Editing a nanobody against 6-carboxy-5,6,7,8-tetrahydropterin synthase

The starting design was a 117-residue nanobody sitting across a helix and a neighbouring proline-containing stretch of its target, bacterial 6-carboxy-5,6,7,8-tetrahydropterin synthase. Nothing was measured in a lab: both the structures and the verdicts on the edits were computed.

Target sequence: MYKLVITSKFSAAHRLVDYPGACARIHGHNWTVKVTVAAKDVDDNGMVVDLVELKRHIDACVDQFDHRVLNDVPPFDRLNPTSENIAKYLYDFISERIDIKVEEVQVAEVDDYAVIFSPPND

Starting nanobody: EVQLVESGGGLVQPGGSLRLSCAASGGNARLYLAGWFRQAPGKEREFVAAIFSSFDITAYADSVKGRFTISADNSKNTAYLQMNSLKPEDTAVYYCAKLPAGGSYDWGQGTLVTVSS

Predicted complex (target, then binder):
């Protein structure tokens, strides 16, 4: 089993509706997104996938948030843009747009901690 | 490359019902974030309904609320639009798209719905 990790970043603001404290005000982060994909086998060239091309696709997916207020981007106009909800959304969005199985999506708003989403039944 | 195919359109009398399907196929097809749009003759394309299936979030245009229901079957990579209590003003070509729609040319041929006596 090979696992490949692609890192992508975006800069965005958000606020958490009905949350006590400073997070209820609009504030910004430099978010880091790590996408893990998995495959059992390599191709005739010994590669699971072209990593440069995969990164290009993942960067394009993540770029929808860049320089945005996340609360203006559906579904986050109806759903708090927490790291948990962002990770699950990006899992869905990326999975629709690449041909390799997405194992998990990790989202970090700061370097100190991160949230990982993977679908149940692992 | 993932392809979206709309189906289920037809001619129906006012008050009738139709169910539209949007099937994703090709590659490792997935359809979690889907929307329906429509275009009547001489009018601009307008939003009808959206689903973010992993969050159980749906959204509807005011003109269809209470009459139309969007749903998804992730095991079949298919989104559906159940259209009840159809009116002549619902006559249009209906299109499905991955969300967000726009900025890309991922519109298909659509499926024609005609509501007439």
């Amino acid at each position: 089993m090979y696992k490949l990790v692609i890192t992508s970043k975006f800069s965005a603001a958000h606020r958490l509706v009905d949350y006590p404290g400073a997070c209820a005000r609009i504030h910004g982060h430099n978010w880091t997104v790590k996408v893990t994909v998995a495959a059992k086998d390599v191709d005739d060239n010994g590669m699971v996938v072209d990593l440069v091309e995969l990164k290009r696709h993942i960067d394009a997916c993540v770029d929808q948030f860049d320089h945005r207020v996340l609360n203006d981007v559906p579904p986050f106009d109806r759903l708090n843009p927490t790291s948990e909800n962002i990770a699950k959304y990006l899992y869905d969005f990326i999975s629709e747009r690449i041909d390799i199985k997405v194992e998990e999506v990790q989202v970090a708003e700061v370097d100190d901690y991160a949230v990982i989403f993977s679908p149940p039944n692992d | 490359e993932v392809q979206l195919v709309e189906s289920g359109g037809g001619l129906v009398q006012p008050g009738g019902s139709l169910r539209l399907s949007c099937a994703a196929s090709g590659g490792n097809a997935r359809l979690y974030l889907a929307g329906w749009f429509r275009q009547a003759p001489g009018k601009e394309r307008e939003f009808v309904a959206a689903i973010f299936s992993s969050f159980d979030i749906t959204a509807y245009a005011d003109s269809v609320k209470g009459r139309f229901t969007i749903s998804a079957d992730n095991s079949k990579n298919t989104a559906y639009l159940q259209m009840n209590s159809l009116k002549p003003e619902d006559t249009a070509v209906y299109y499905c798209a991955k969300l967000p729609a726009g900025g890309s040319y991922d519109w298909g041929q659509g499926t024609l719905v005609t509501v007439s006596s």

Numbering runs sequentially along each chain and follows no antibody scheme. The binder's CDR1 lay against target helix residues Y89, D92, F93, S95 and E96. CDR2 reached from that helix to P74, P75, R78 and L79, while CDR3 touched F93 and E96. Each variant was built on the baseline, meaning the best design so far, and compared with it. Edits were always to the binder and came in pairs, which limits what can be pinned on either one.

The first variant was T58Q+K98Q. T58 had made a backbone hydrogen bond to target R78, and K98 had bonded to the backbone of target E96. The pair came out far behind in the prediction, and the nanobody could not be placed reliably. Glutamine may have lacked the reach and charge of lysine, or the strand-favoring shape of threonine.

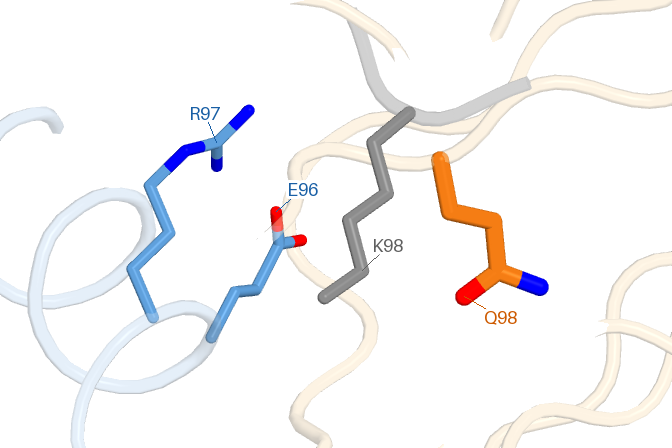
K98Q near target E96 and R97, overlaid on the earlier pose, with the old side chain gray, the new one orange and target residues blue. Dashes in these pictures mark polar contacts in a single prediction; the text goes by what most predictions agree on, which may be fewer bonds.

In Y32I+F52A, the tyrosine had rested on target D92 and E96, with a backbone hydrogen bond to E96, and the phenylalanine on P74, P75 and Y89. This variant was predicted to bind far worse. No dependable pose emerged, but aromatic rings stack well on prolines, and alanine probably left that patch uncovered.

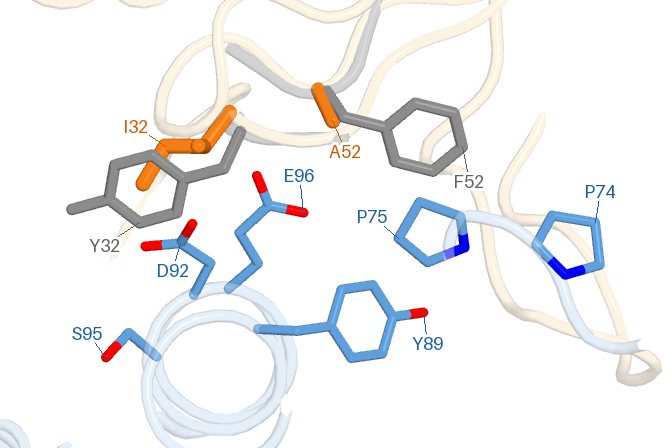
Y32I+F52A beside target P74, P75, Y89, D92 and E96.

Y32W+S54W changed the same tyrosine along with S54, which hydrogen bonded to target D92 and, through the backbone, to K88. The edits were expected to reduce affinity sharply. The binding position became uncertain, perhaps because tryptophan could not fit where a small serine had met the helix.

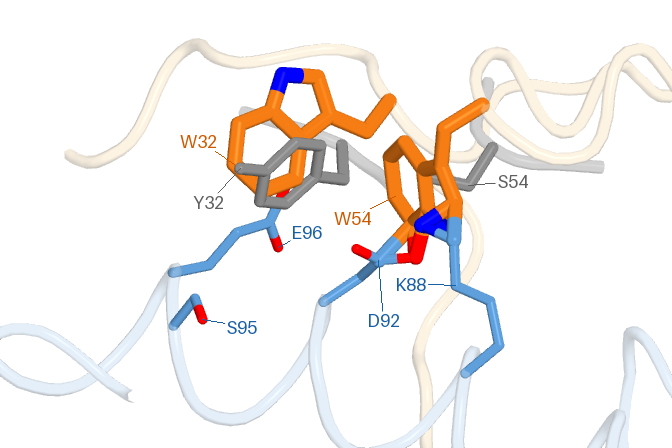
Y32W+S54W with target K88, D92, S95 and E96.

Y32K+F52Y returned to the rings lying on target D92 and E96 and on the proline patch. It came out ahead in the prediction and became the baseline. K32 kept the D92 contact and the backbone bond, Y52 covered the same patch as before, and binder N28 gained hydrogen bonds to the backbone of target S95 and I98. A positive charge may have suited the acidic surface while tyrosine preserved the ring, though their contributions could not be separated.

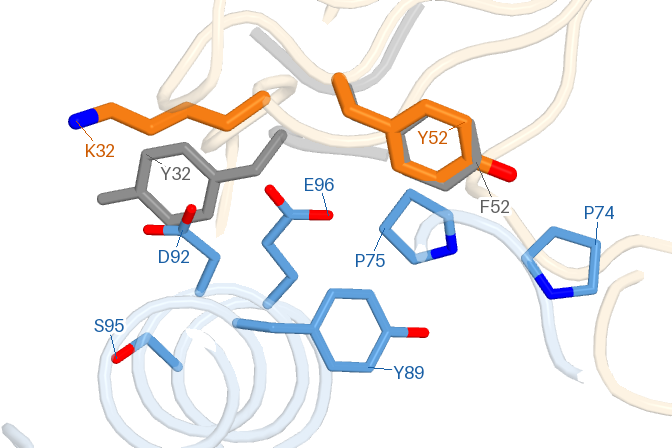
Y32K+F52Y among target P74, P75, Y89, D92 and E96.

Next, K32S+S54D replaced the new lysine and the serine, both in contact with target D92. Predicted binding was far worse, with no trustworthy arrangement of the complex. Removing a positive charge and adding a negative one beside D92 plausibly caused repulsion.

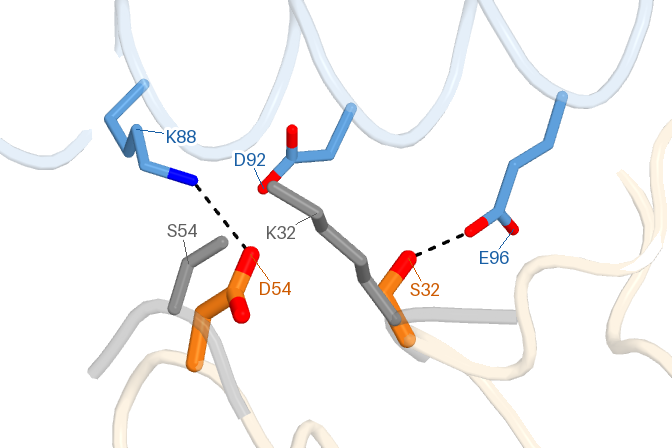
K32S+S54D next to target K88, D92 and E96.

L31N+A59E altered two residues that only grazed the target, at E96 and R78 respectively. It fell far behind in the prediction and could not be docked with confidence. Such light contacts do not explain the loss, although glutamate may have been repelled by target D77.

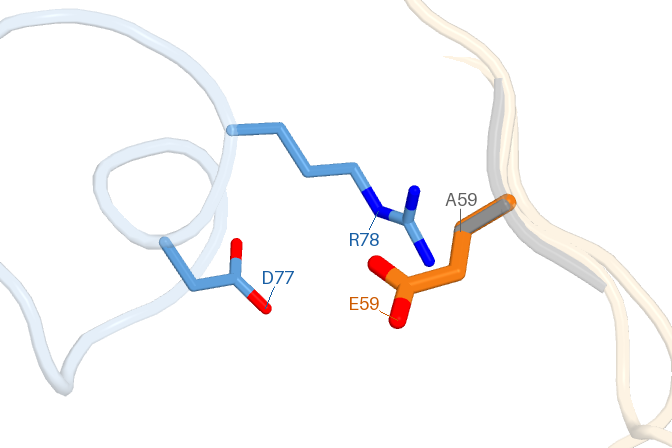
A59E laid onto the earlier pose, near target D77 and R78.

K32Y+L33V restored the tyrosine beside target D92 and shortened a leucine that lay against Y89, D92, F93 and E96. The combination was expected to enhance affinity and was carried forward. Y32 kept the lysine's contacts. V33 stopped packing against E96 but made backbone hydrogen bonds to both E96 and R97, and binder R30 gained a salt bridge to E96. CDR1 may simply have settled more favorably on the helix.

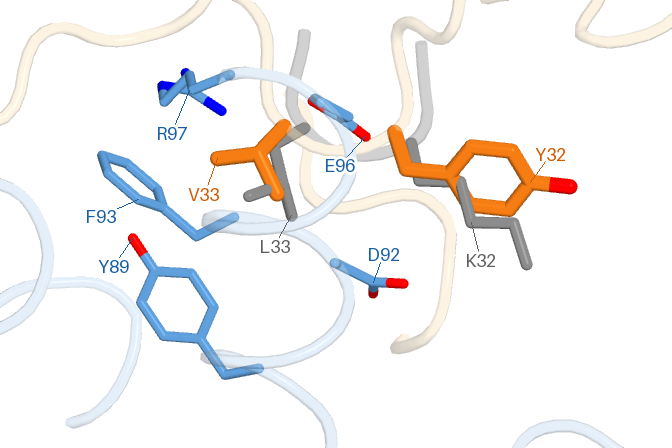
K32Y+L33V against target Y89, D92, F93, E96 and R97.

With A59Y+P100I, the old residues had just brushed target R78 and F93 respectively. The variant was predicted to bind worse. Y59 reached target P74, D77 and R78 and hydrogen bonded to D77, but I100 hardly met R97, and binder R30 lost its salt bridges to D92 and E96. Losing proline's rigidity in CDR3 may have outweighed the added contacts.

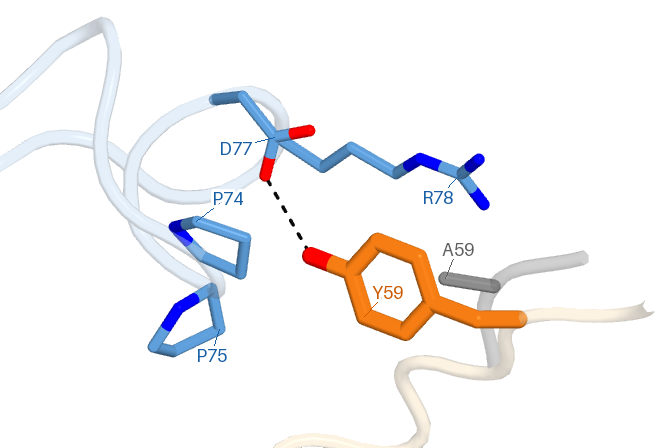
A59Y alongside target P74, P75, D77 and R78.

I57L+A101L edited an isoleucine touching target R78 and L79 and an alanine touching F93. A large reduction in affinity was expected. L57 held only R78, L101 found no consistent partner, and binder R30 again lost both salt bridges. The design seemed to give up contacts for little in return.

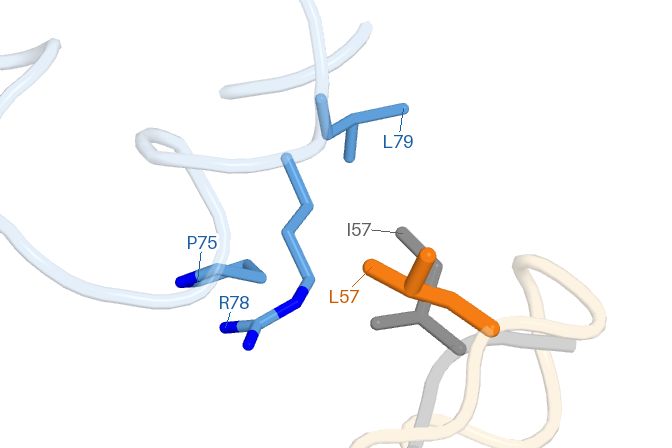
I57L near target P75, R78 and L79.

A101L+G102I paired the same edit of the alanine on target F93 with one at a glycine that had no lasting contact. It came out far behind in the prediction, leaving the pose unresolved. Two adjacent bulky residues may have prevented a loop shape that glycine allowed.

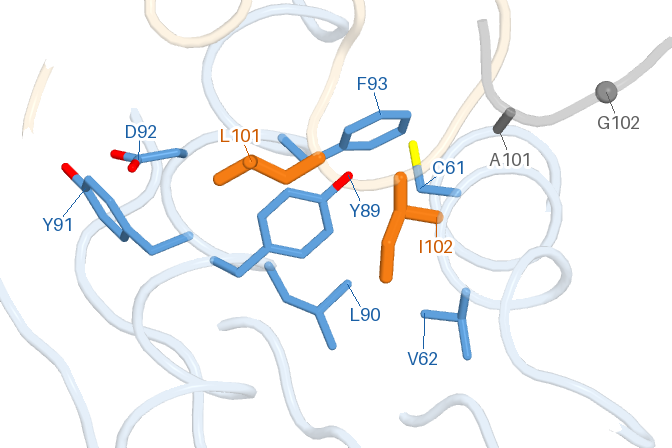
A101L+G102I superimposed on the earlier pose, with target C61, V62, Y89 and F93.

V33H+A59Y replaced the valine on target Y89, D92 and F93 and the alanine at the edge of R78. This variant was predicted to bind better and became the baseline. H33 kept those packing partners and the backbone bond to E96, while Y59 lay against D77 and R78 and hydrogen bonded to D77. The wider CDR2 footprint probably helped. Binder R30 lost its salt bridges here too, so they were apparently dispensable.

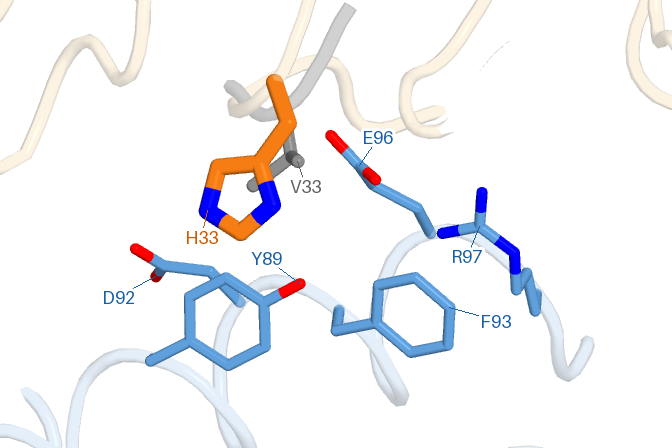
V33H facing target Y89, D92, F93, E96 and R97.

Y52L+I57F removed the ring on target P74, P75 and Y89 and added one where isoleucine touched P75, R78 and L79. The prediction put it far behind, without a credible placement. Leucine may have been a poor substitute for a flat ring, or phenylalanine may have crowded its neighbours.

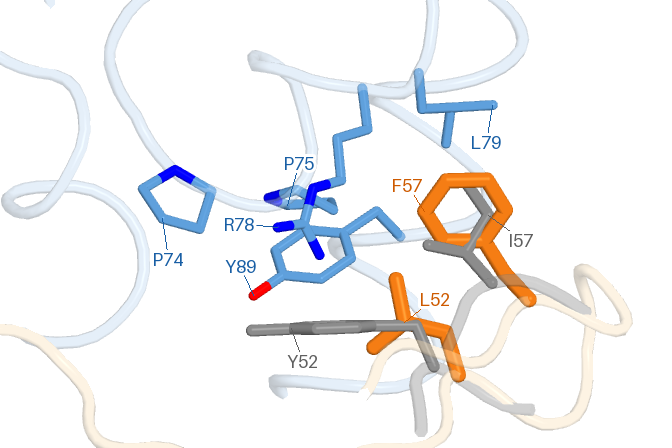
Y52L+I57F with target P74, P75, R78, L79 and Y89.

S54P+Y59V changed the serine bonded to target K88 and D92 and the tyrosine on D77 and R78. It was expected to reduce affinity greatly. No firm pose was found, consistent with neither new side chain being able to hydrogen bond to an aspartate.

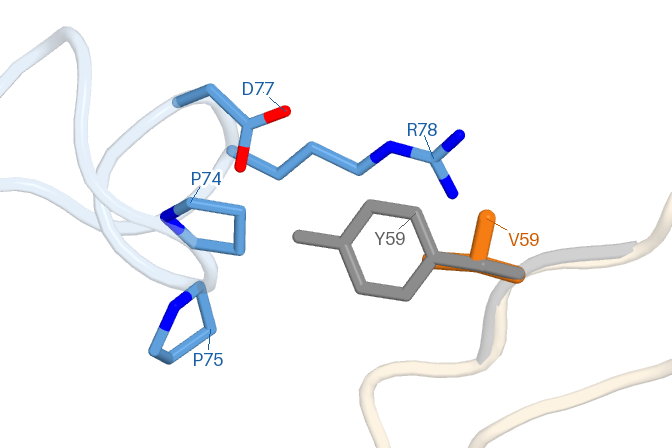
Y59V set onto the earlier pose, beside target P74, P75, D77 and R78.

In Y52S+P100E, the tyrosine had covered the target's proline patch and the binder's proline had rested on F93. The pair was predicted to bind much worse. E100 formed a salt bridge with target R97, but S52 only skimmed P75. The new charge pair probably could not repay the lost aromatic packing.

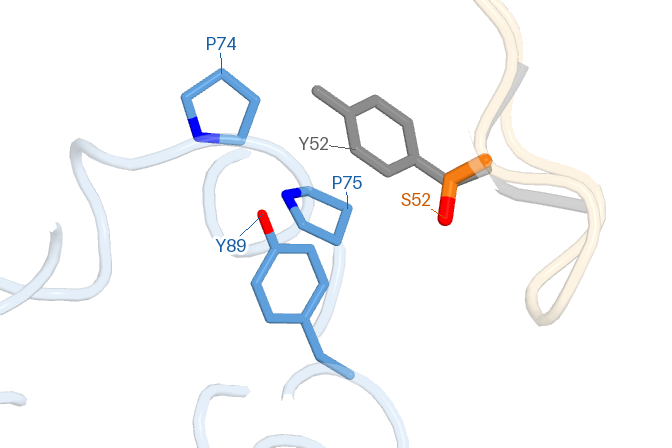
Y52S opposite target P74, P75 and Y89.

Y32R+L99G replaced the tyrosine on target D92 and E96 and a leucine with a backbone hydrogen bond to R97. It came out behind in the prediction. R32 kept D92 and the backbone bond to E96, much as lysine had, whereas G99 lost the bond to R97. Since a positive residue had been tolerated at 32, a loosened CDR3 seemed the likelier cause.

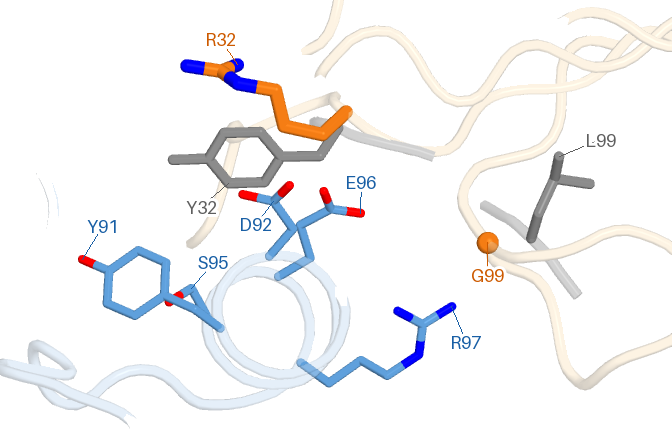
Y32R+L99G around target D92, S95, E96 and R97.

S54F+T58R edited two hydrogen-bonding residues, the serine at target K88 and D92 and the threonine at R78. Expected affinity dropped steeply, and the complex had no reliable geometry. Phenylalanine offered no hydroxyl for D92, and arginine may have been repelled by R78.

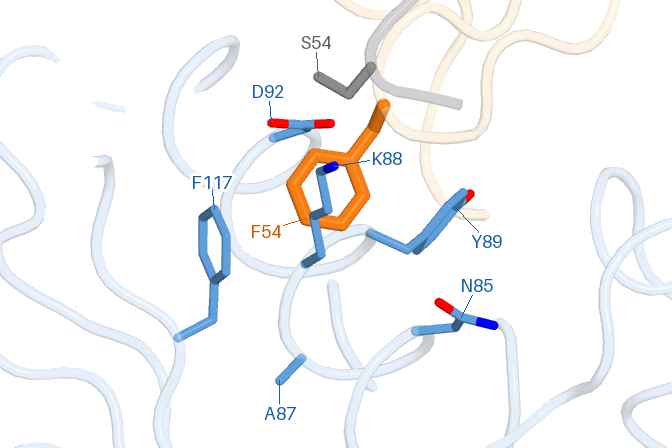
S54F overlaid on the earlier pose, among target N85, K88, Y89 and D92.

S54Y+Y59T exchanged the residues bonded to target D92 and D77 for others that also carry hydroxyls. It was predicted to bind far worse. The placement was again uncertain, which suggested that reach mattered: tyrosine was probably too long at 54, or threonine too short at 59.

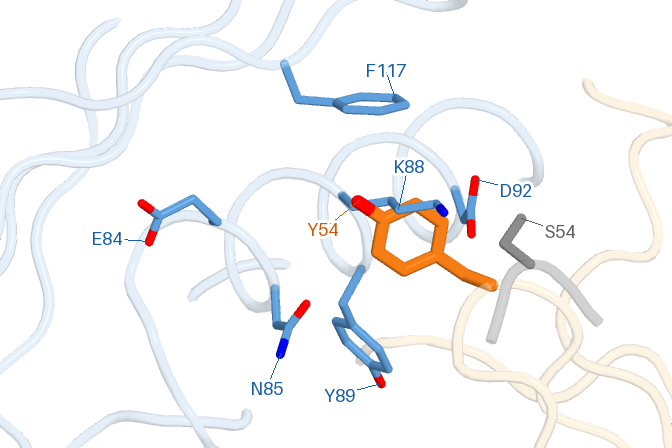
S54Y mapped onto the earlier pose, near target N85, K88, Y89 and D92.

F55W+A101L enlarged a phenylalanine lying on target L79, N85, K88 and Y89 and an alanine that by then had no stable contact. The variant came out ahead in the prediction and became the baseline. W55 kept the packing on L79, K88 and Y89 and hydrogen bonded to N85, as an indole can and a phenyl ring cannot. L101 reached a new target patch of Q64, F65, R68, V73 and Y89, with a backbone hydrogen bond to Q64. Burying leucine there plausibly helped, but A101L had also appeared in two losing variants, so any benefit seemed to depend on the surrounding residues.

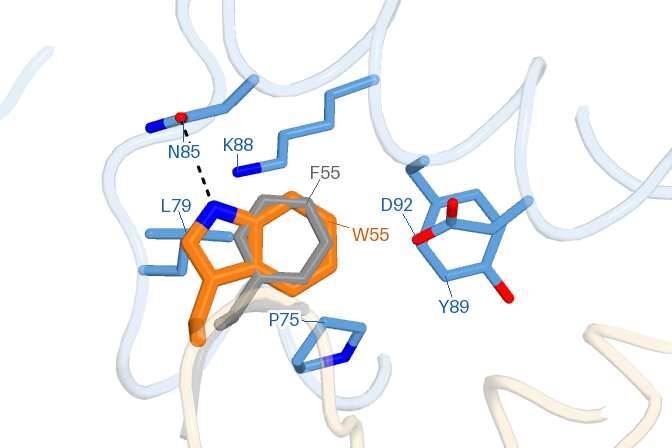
F55W amid target P75, L79, N85, K88 and Y89.

T58S+Y59R changed the threonine bonded to target R78 and the tyrosine on P74, D77 and R78. It was expected to reduce affinity heavily and yielded no convincing pose. Arginine might have paired with D77, but it also brought positive charge near R78, and serine may have supported the strand less well.

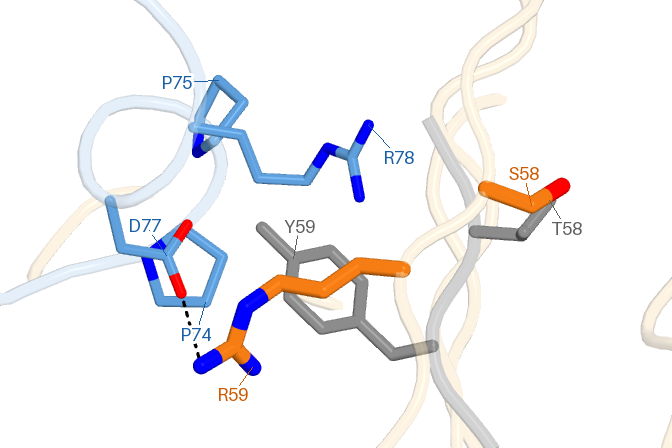
T58S+Y59R by target P74, P75, D77 and R78.

The best design overall was the one produced by F55W+A101L. It differed from the start by L33H+F52Y+F55W+A59Y+A101L, had a confidently modelled interface, and was predicted to bind far better than the starting nanobody.

Final nanobody: EVQLVESGGGLVQPGGSLRLSCAASGGNARLYHAGWFRQAPGKEREFVAAIYSSWDITYYADSVKGRFTISADNSKNTAYLQMNSLKPEDTAVYYCAKLPLGGSYDWGQGTLVTVSS

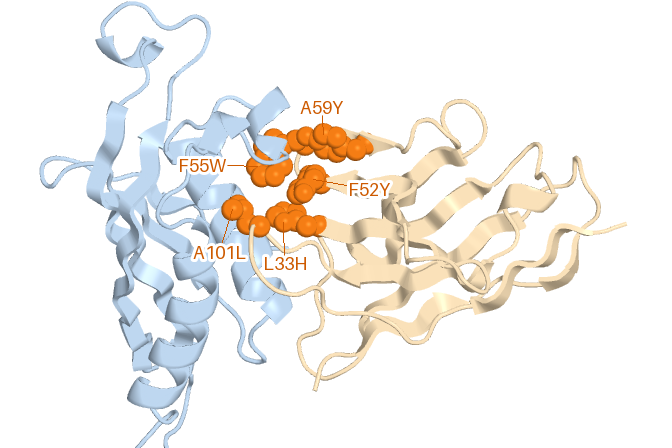
The whole final complex, with the target pale blue, the binder pale orange and side chains that differ from the start as orange spheres.

Taken together, the predictions favored a binder that held the target helix with hydrogen bonds and covered the adjoining patches with rings. In CDR1, that meant tyrosine at 32, with lysine tolerated, and histidine at 33, both meeting target D92 and making backbone bonds to E96. In CDR2, they favored an aromatic at 52 over target P74, P75 and Y89, a small serine at 54 for D92, tryptophan at 55 by L79 and N85, and tyrosine at 59 for D77. In CDR3, they favored leucine at 101 when it could reach the patch around target F65, with binder G102 and G103 making backbone bonds to Q64, and binder K98, L99 and D106 holding E96 and R97.

The predictions disfavored every variant that removed the ring at binder position 52, put a bulky, acidic or proline residue at 54, placed a charge at 59, or replaced I57, T58 or P100. Because those edits always came with a partner, they are best read as things to avoid first, with no single one shown to be the cause.